The target is a putative bacterial pterin-4-alpha-carbinolamine dehydratase.

Target sequence: MKRLSERAFEKLNNASKALKNNEVLEYLHQLDNWIIAKEGETSQLHKSYKFKNFIEALEFTNRIGAIAEEYNHHPAILTEWGKVEVRWWTHSVGGLHLNDFIMAEKSDGLLR

Starting nanobody, numbered sequentially along the chain: QVQLQESGGGLVQAGGSLRLSCAASRSISRFKQTNWYRQPPGMQRELVATILSDDDTIYADSVKGRFTISRDRARNTVYLQMNSLKPEDTGVYYCNAIVQYGPFGPHKSYWGQGTQVTVSS

A model of the two together, with the target as the first chain:
């Protein structure tokens, strides 16, 4: 069974598809406290992180931004005093793709 | 702090049904996600059913159509109705909730102690 940390980020193309439910649950199980949230019909990975103040929240936000640029895959980020919320999803498949789970894992890795 | 207690496990013949309950010490209306995991003998724990905060559900293919996750907010309880049980469904079933307290809290995960389900052929 492959870990998310062992999976390579995939280039998307016209054949790329949203994950099936079984795949979603298998990858979700590998993540720490990420949930599935809905925006209309679109499923997104969502996690809320707590920080001591705004400057630490902003620093984490910028680190998320850096990996987003590195992989050319961009999340929604909400940064407030003491809190950062991160959402990953893949527009071209209308939901969740392996890449979103890889980015969620990398997001948590920024705190280790 | 949330405490979760599973109940409703037991021994059942193949083809039978069981309903597992996960009673929560706090209102489940604020749970972001509630999950049922199972651990078959000698195997790794697997996620089999999830109910989201909007009551949408996701099932593993191995249980889809046979298992139903639901919740009763008045009783602060999440259920797993298991129908058409197979010997392969044997294992310890765990309830897991992901909770966020207030707008500044992180996601926190809480686990029950598990309940044994044994399906005889």
């Amino acid at each position: 069974m492959k870990r998310l940390s062992e999976r390579a980020f995939e280039k998307l193309n016209n054949a790329s598809k949203a994950l099936k439910n079984n795949e979603v649950l298998e990858y979700l199980h590998q993540l720490d406290n990420w949930i599935i949230a809905k925006e209309g019909e679109t499923s997104q990975l969502h996690k809320s992180y707590k920080f001591k103040n705004f400057i630490e929240a902003l620093e984490f936000t910028n680190r998320i931004g850096a990996i987003a640029e590195e992989y050319n895959h961009h999340p929604a980020i909400l940064t407030e005093w003491g809190k950062v919320e991160v959402r990953w999803w893949t527009h071209s498949v209308g939901g969740l793709h392996l890449n979103d789970f890889i980015m969620a894992e990398k997001s948590d890795g920024l705190l280790r | 702090q949330v405490q979760l207690q599973e109940s409703g496990g037991g021994l059942v013949q193949a083809g039978g049904s069981l309903r597992l309950s996960c009673a929560a010490s706090r209102s489940i209306s604020r749970f972001k996600q509630t999950n049922w995991y199972r651990q078959p003998p000698g195997m790794q724990r697997e996620l089999v059913a999830t109910i989201l905060s909007d009551d949408d559900t996701i099932y593993a293919d191995s249980v889809k159509g046979r298992f139903t996750i639901s919740r009763d907010r008045a009783r602060n309880t999440v259920y797993l109705q298991m129908n058409s049980l197979k010997p392969e469904d044997t294992g310890v079933y765990y309830c897991n909730a992901i909770v966020q307290y207030g707008p500044f809290g992180p996601h926190k995960s809480y686990w029950g102690q598990g309940t044994q389900v044994t399906v005889s052929s």

All structures and binding effects here are model predictions, and experiments might show otherwise.

## Candidate 1: T50->I + P106->F

The binder's T50, in CDR2, grazes target L25, while P106 in CDR3 rests against target K50. Predicted affinity is about the same, and the parent sequence stays. I50 packs more fully on L25 and F106 keeps the K50 contact, but hydrogen bonds to target S48 and N33 disappear elsewhere, perhaps cancelling any gain.

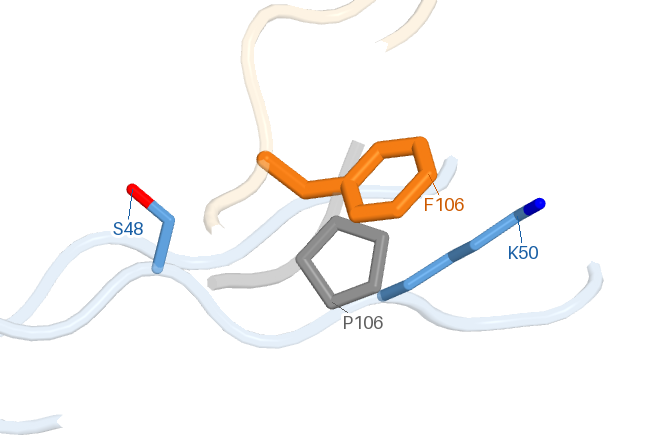
P106->F beside target S48 and K50, with the old side chain gray, the new one orange and target residues blue. Throughout, dashed lines are the polar contacts of just the one model drawn; the discussion ignores those that don't recur across predictions.

## Candidate 2: F104->Y + H107->F

In CDR3, F104 lies on target W81. H107 packs against target I35, H46, K47 and S48 and hydrogen-bonds to N33 and S48. The pair is favored by the calculation and becomes the parent sequence. Y104 now packs on K83, while F107 keeps histidine's packing partners and main-chain bonds, giving up the side-chain bond to N33. A less polar ring may suit the surface beside I35, though either mutation could supply the gain.

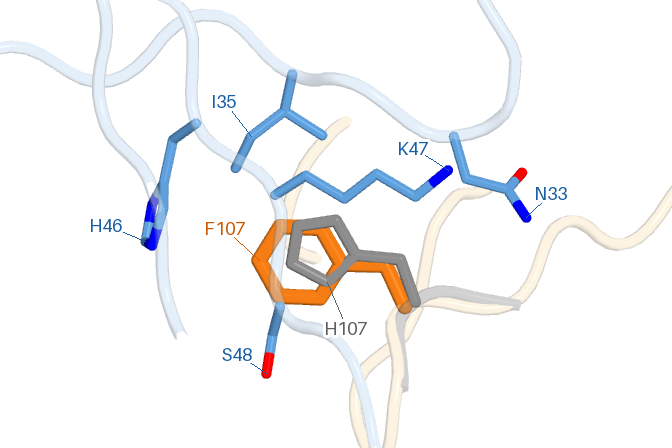
H107->F among target N33, I35, H46, K47 and S48.

## Candidate 3: Q100->K + G105->S

Both CDR3 residues hydrogen-bond to target S48, Q100 through its side chain and G105 through its backbone. Predicted affinity is lower, so neither mutation is kept. K100 still bonds to S48, but S105 only brushes it, and the binder loses F107's main-chain pairing with S48 and I98's packing on target N33. The loop may need glycine's conformational freedom, or may accommodate lysine poorly.

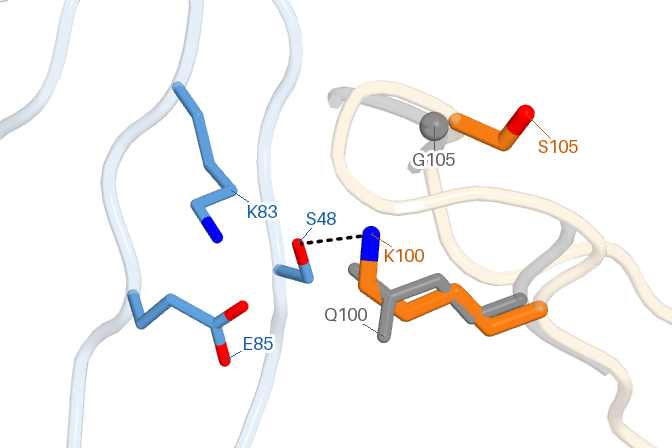
Q100->K + G105->S with target S48, K83 and E85.

## Candidate 4: Y104->L + F107->T

The binder's Y104 leans on target K83, and F107 covers the patch around target I35 and H46. This candidate is far inferior by the score and is dropped. The model cannot place it reliably, so its contacts are unknown. Removing both aromatic rings plausibly leaves CDR3 with too little packing surface.

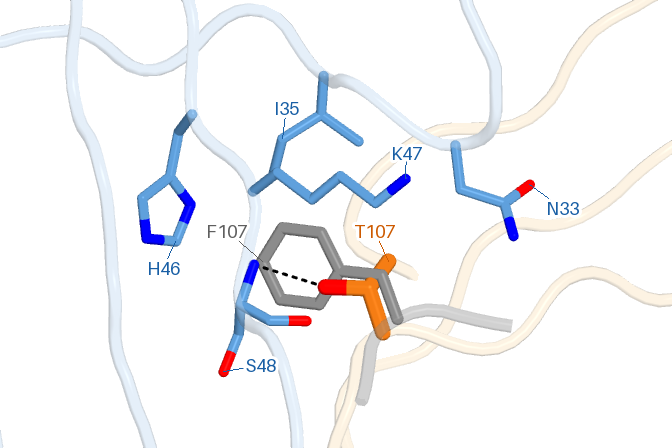
F107->T near target N33, I35, H46, K47 and S48.

## Candidate 5: Q33->G + F107->I

Q33, in CDR1, packs on target I35 and hydrogen-bonds to the backbone of I36; the binder's F107 also touches I35. The predicted effect is strongly negative, and the parent sequence stands. No dependable binding orientation emerges. Glycine removes a bonding side chain and isoleucine replaces a flat ring with a branched group, so either could undermine the grip around I35.

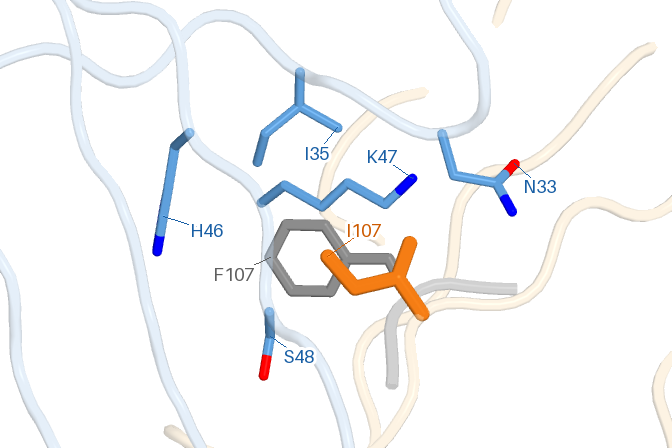
F107->I, laid onto the parent's pose, with target N33, I35, H46, K47 and S48.

## Candidate 6: K108->Q

K108 in CDR3 makes only glancing contact with target N33. The calculation shows no real preference, and lysine stays. Q108 is just as peripheral, which suggests that the positive charge contributes little.

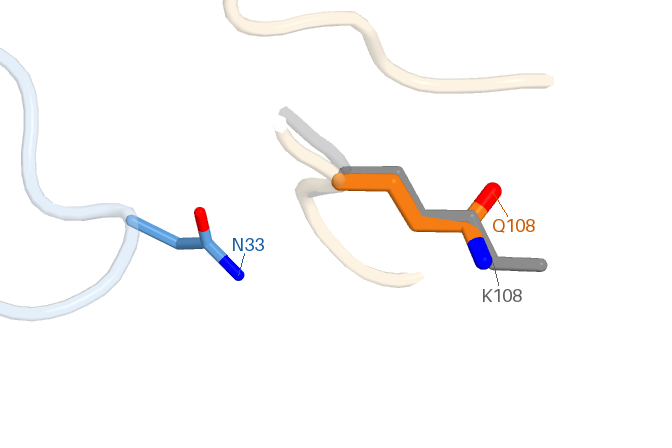
K108->Q next to target N33.

## Candidate 7: F107->M

The binder's F107 combines packing on target I35, H46, K47 and S48 with main-chain bonds to N33 and S48. Methionine is disfavored by the calculation and is not adopted. It reaches the same packing partners and still pairs with S48, but the bond to N33 is gone. Hydrophobicity alone seems insufficient: a rigid ring may seat the loop better than a flexible chain.

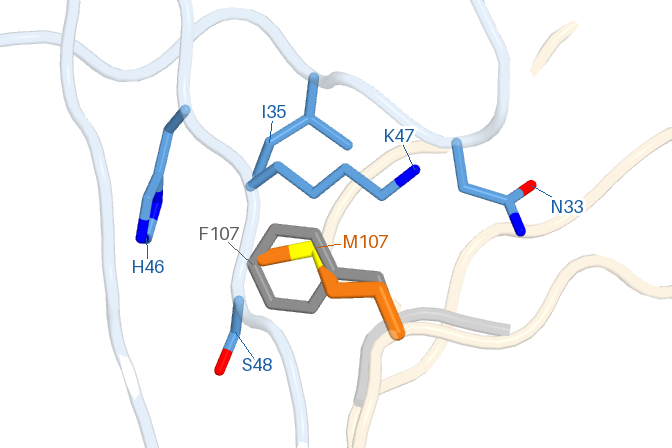
F107->M against target N33, I35, H46, K47 and S48.

## Candidate 8: L52->I + Y59->F

In CDR2, L52 packs on target I36, and Y59 skims target N21, N22 and L25. Predicted affinity hardly moves, leaving the parent sequence in place. I52 preserves the I36 contact, and F59 loses only the faint touch on N22. Either aliphatic isomer appears to serve, and the tyrosine hydroxyl looks dispensable.

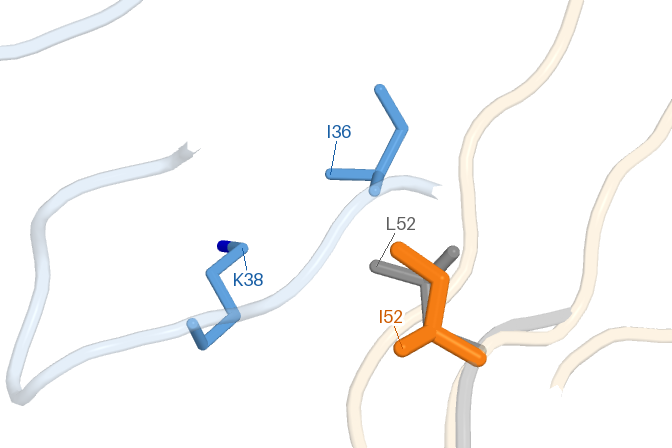
L52->I beside target I36 and K38.

## Candidate 9: Y59->V

The binder's Y59 sits loosely against the target helix bearing N21, N22 and L25. The candidate is level with its parent by the score and is not carried forward. V59 still grazes N21 and L25. Since a whole ring can go with so little effect, this side chain probably bears little load.

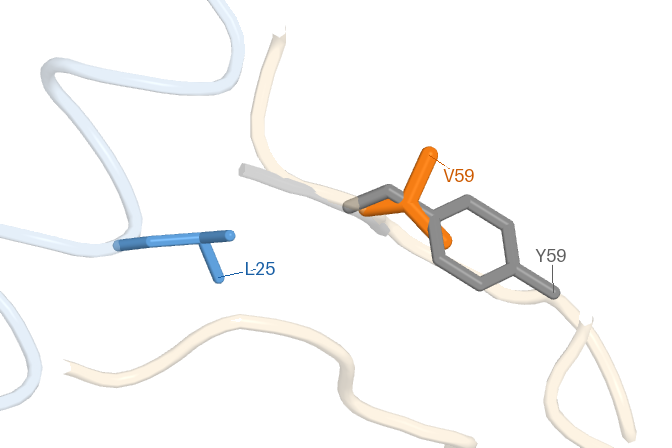
Y59->V near target L25.

## Candidate 10: P106->A

P106 packs on target K50 and lies between the binder's G105 and F107, whose backbones both bond to target S48. Predicted affinity is higher, and A106 enters the parent sequence. Alanine only lightly touches S48 and K50, so added packing does not explain the gain. A small residue free of proline's ring may let the loop settle better; bulky phenylalanine, tried alongside T50->I, brings no such benefit.

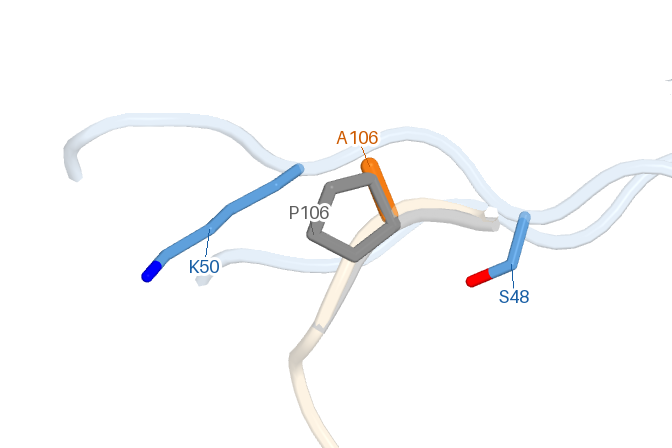
P106->A with target S48 and K50.

## Candidate 11: K32->P

K32 in CDR1 packs against target I35. The predicted effect is negative, so lysine is retained. P32 also packs on I35, leaving the contacts without an explanation. Proline may strain the backbone beside the binder's Q33.

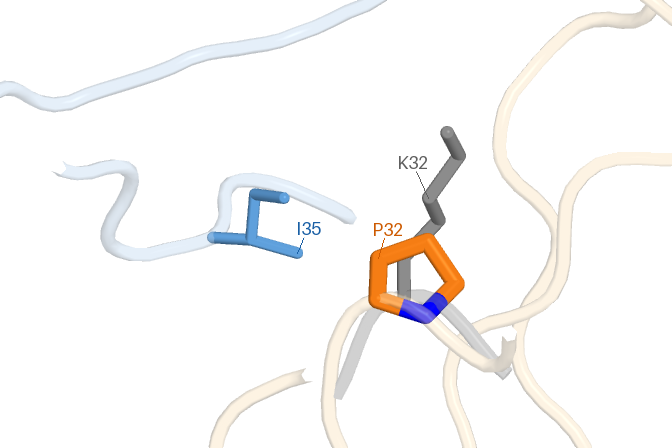
K32->P beside target I35.

## Candidate 12: Q33->L

The binder's Q33 rests on target I35 while its amide bonds to the I36 backbone. Predicted affinity is much lower, and the mutation is discarded. The model finds no trustworthy arrangement for the complex. Leucine is similar in size but cannot hydrogen-bond through its side chain, so this single mutation suggests that the polar group matters despite its hydrophobic neighbors.

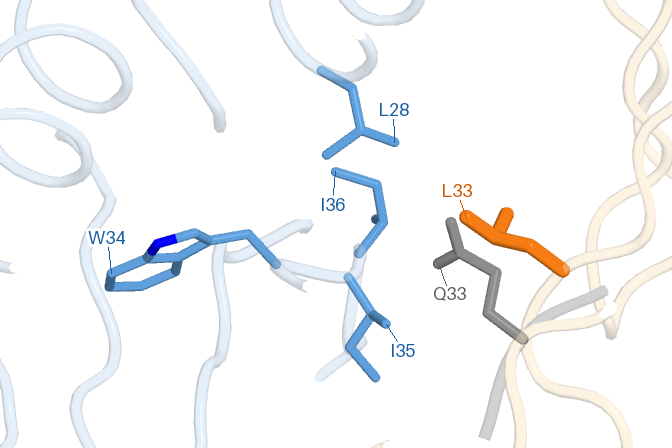
Q33->L near target L28, W34, I35 and I36.

## Candidate 13: K32->R + D56->A

The binder's K32 touches target I35, and D56 in CDR2 forms a salt bridge with target K38. The combination is inferior by the score and is set aside. R32 keeps the I35 contact but approaches the like charge of target R87, while A56 makes no lasting contact. Repulsion, the missing salt bridge or both could be responsible.

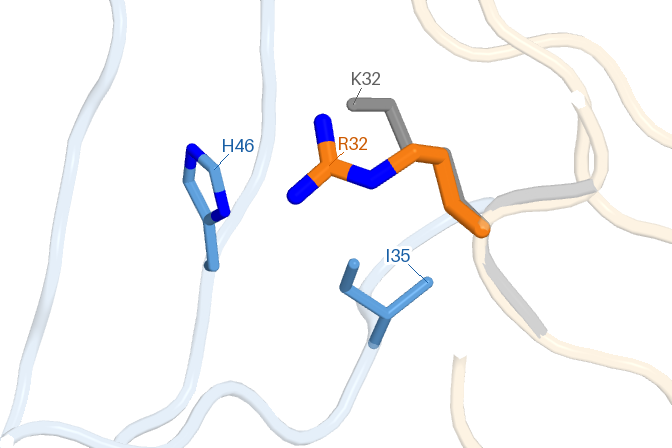
K32->R with target I35 and H46.

## Candidate 14: F107->N

The ring of the binder's F107 spans target I35, H46, K47 and S48. Asparagine lowers predicted affinity, and phenylalanine remains. N107 hydrogen-bonds to the backbones of target N33 and S48 and packs on K47, but no longer on I35, H46 or S48. Polar bonds, which must compete with water, apparently fail to repay the lost ring packing.

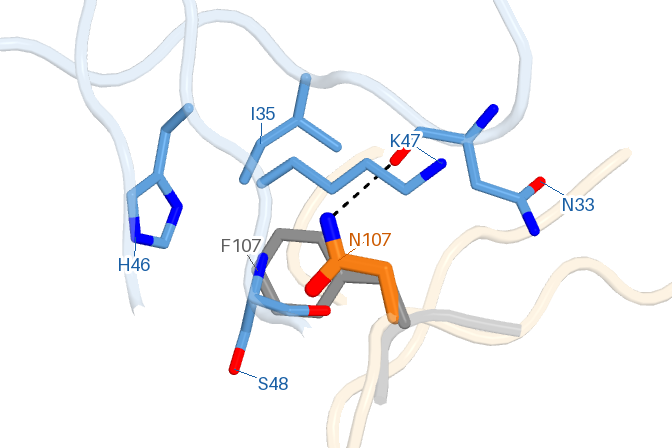
F107->N among target N33, I35, H46, K47 and S48.

## Candidate 15: S53->E + Y101->L

Neither S53 in CDR2 nor Y101 in CDR3 has a persistent contact with the target. The predicted effect is positive, and both mutations join the parent sequence. E53 and L101 also stay clear of the target, but the binder's S109 gains a side-chain hydrogen bond to target N33. The benefit is probably indirect, perhaps through loop shape, and cannot be assigned to either mutation.

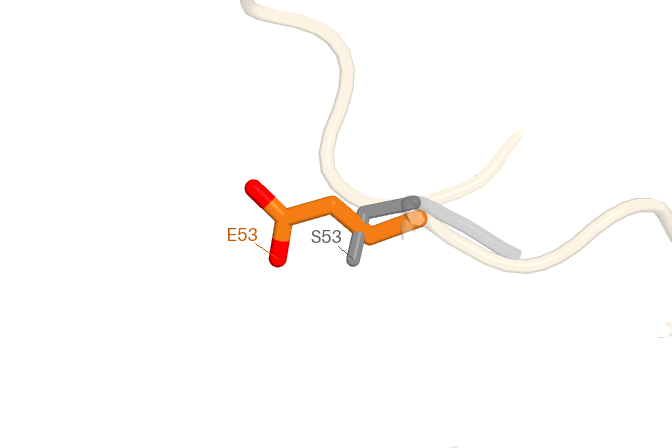
S53->E, with no target residue close enough to be drawn.

## Candidate 16: I28->M + K108->Q

I28 in CDR1 has no stable target contact, and the binder's K108 just reaches target N33. The predicted effect is neutral, so the parent sequence is unchanged. M28 and Q108 are as marginal as the residues they replace. The side-chain bond from binder S109 to N33 disappears without evident cost, suggesting that it is a minor contributor.

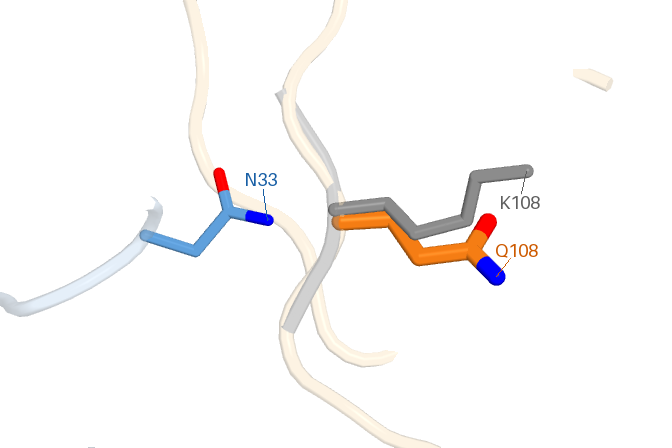
K108->Q beside target N33.

## Candidate 17: Y104->H + S109->G

In CDR3, Y104 packs on target K83, and S109 bonds to target N33 through both backbone and side chain. By the score this is roughly a tie, and the parent sequence is kept. H104 hydrogen-bonds to target E80 instead, and G109 retains the backbone bond to N33, although the binder's F107 loses its own. The new polar contact may offset these losses.

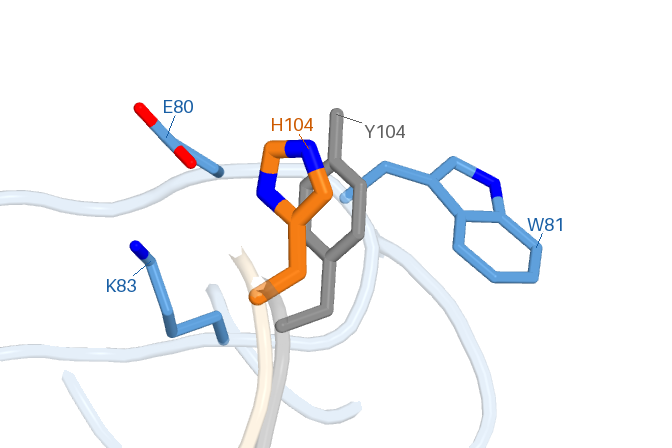
Y104->H with target E80, W81 and K83.

## Candidate 18: F107->Q + K108->Y

The binder's F107 lies across target I35, H46, K47 and S48, with K108 just touching target N33. The pair is strongly disfavored by the calculation and goes no further. Q107 bonds to H46 and the N33 backbone but leaves I35, while Y108 brushes target K50. Binder A106 gains packing on K50, yet the bonds from binder D61 to target N22 and binder Q100 to target S48 vanish. The result fits a preference for a ring at 107, although Y108 may share the blame.

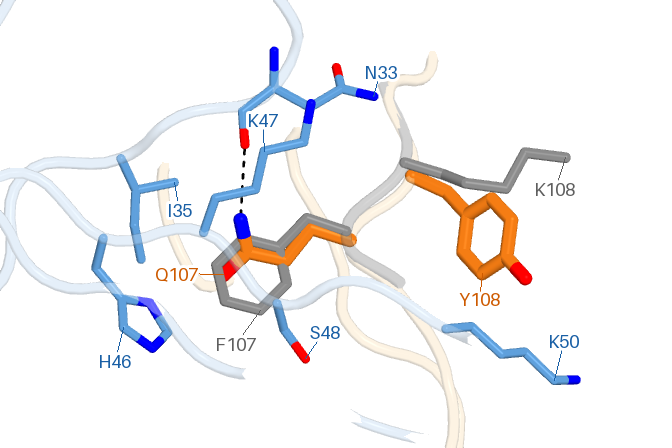
F107->Q + K108->Y with target N33, I35, H46, K47, S48 and K50.

## Candidate 19: Q33->H + S109->N

The binder's Q33 engages target I35 and the I36 backbone, while S109 bonds to target N33. Predicted affinity falls sharply, and neither mutation is retained. H33 keeps the I36 bond and adds packing there, N109 preserves the bonds to N33, and only the backbone bond from binder D61 to target N22 is lost. These contacts hardly explain so large a drop; the bulkier side chains may fit less comfortably.

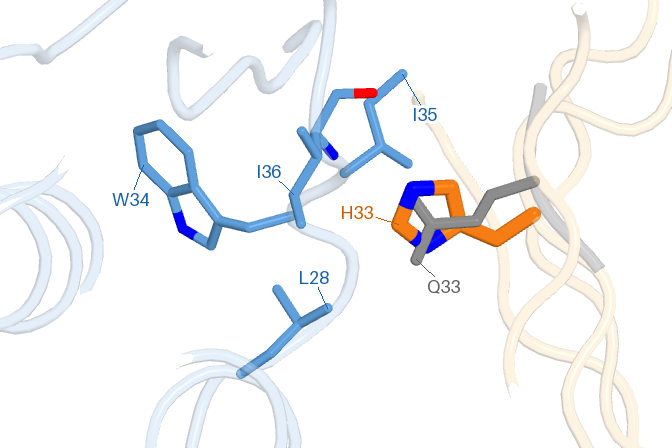
Q33->H near target L28, W34, I35 and I36.

## What the target wants

The best design is candidate 15, which carries S53->E + Y101->L + F104->Y + P106->A + H107->F. It is far superior to the start by the score, and its interface is modelled with confidence.

Final sequence: QVQLQESGGGLVQAGGSLRLSCAASRSISRFKQTNWYRQPPGMQRELVATILEDDDTIYADSVKGRFTISRDRARNTVYLQMNSLKPEDTGVYYCNAIVQLGPYGAFKSYWGQGTQVTVSS

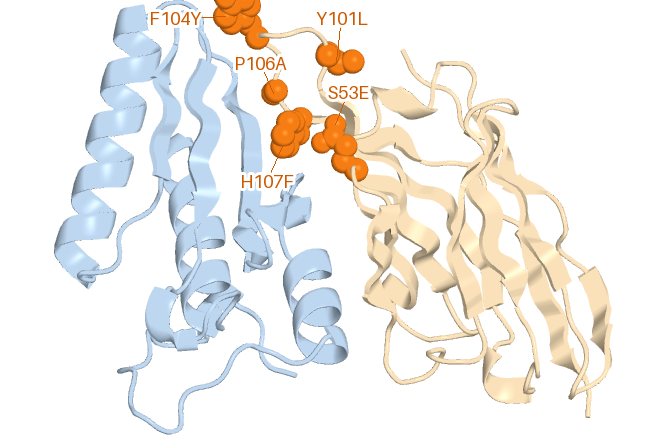
The final complex, with the target pale blue, the binder pale orange and side chains that differ from the start as orange spheres.

The predictions favor a binder that grips the target strands around I35 and S48. At binder position 107 they favor an aromatic ring, with phenylalanine the best tried, over a flexible or polar chain. At binder position 33 they favor glutamine, which packs on target I35 and bonds to the I36 backbone; every candidate replacing it fares much worse, even when that bond survives.

In the rest of CDR3, the preferred design has Q100 and G105 bonding to target S48, a small alanine at 106 against target Y49, and a ring at 104 near target K83. CDR2 supplies an aliphatic side chain at 52 for target I36 and an acidic D56 for target K38. Binder Y37, R45, L47, I58 and D61 meet the target helix from N21 to H29, though no mutation tests them. Binder positions 28, 59 and 108 tolerate some change without predicted gain.

The calculations argue against trading the ring at binder position 107 for extra hydrogen bonds, putting leucine at 33 or placing proline at 32. They also disfavor Q100->K + G105->S, which loosens the modelled hold on target S48, and K32->R + D56->A, which brings like charges together while removing a salt bridge.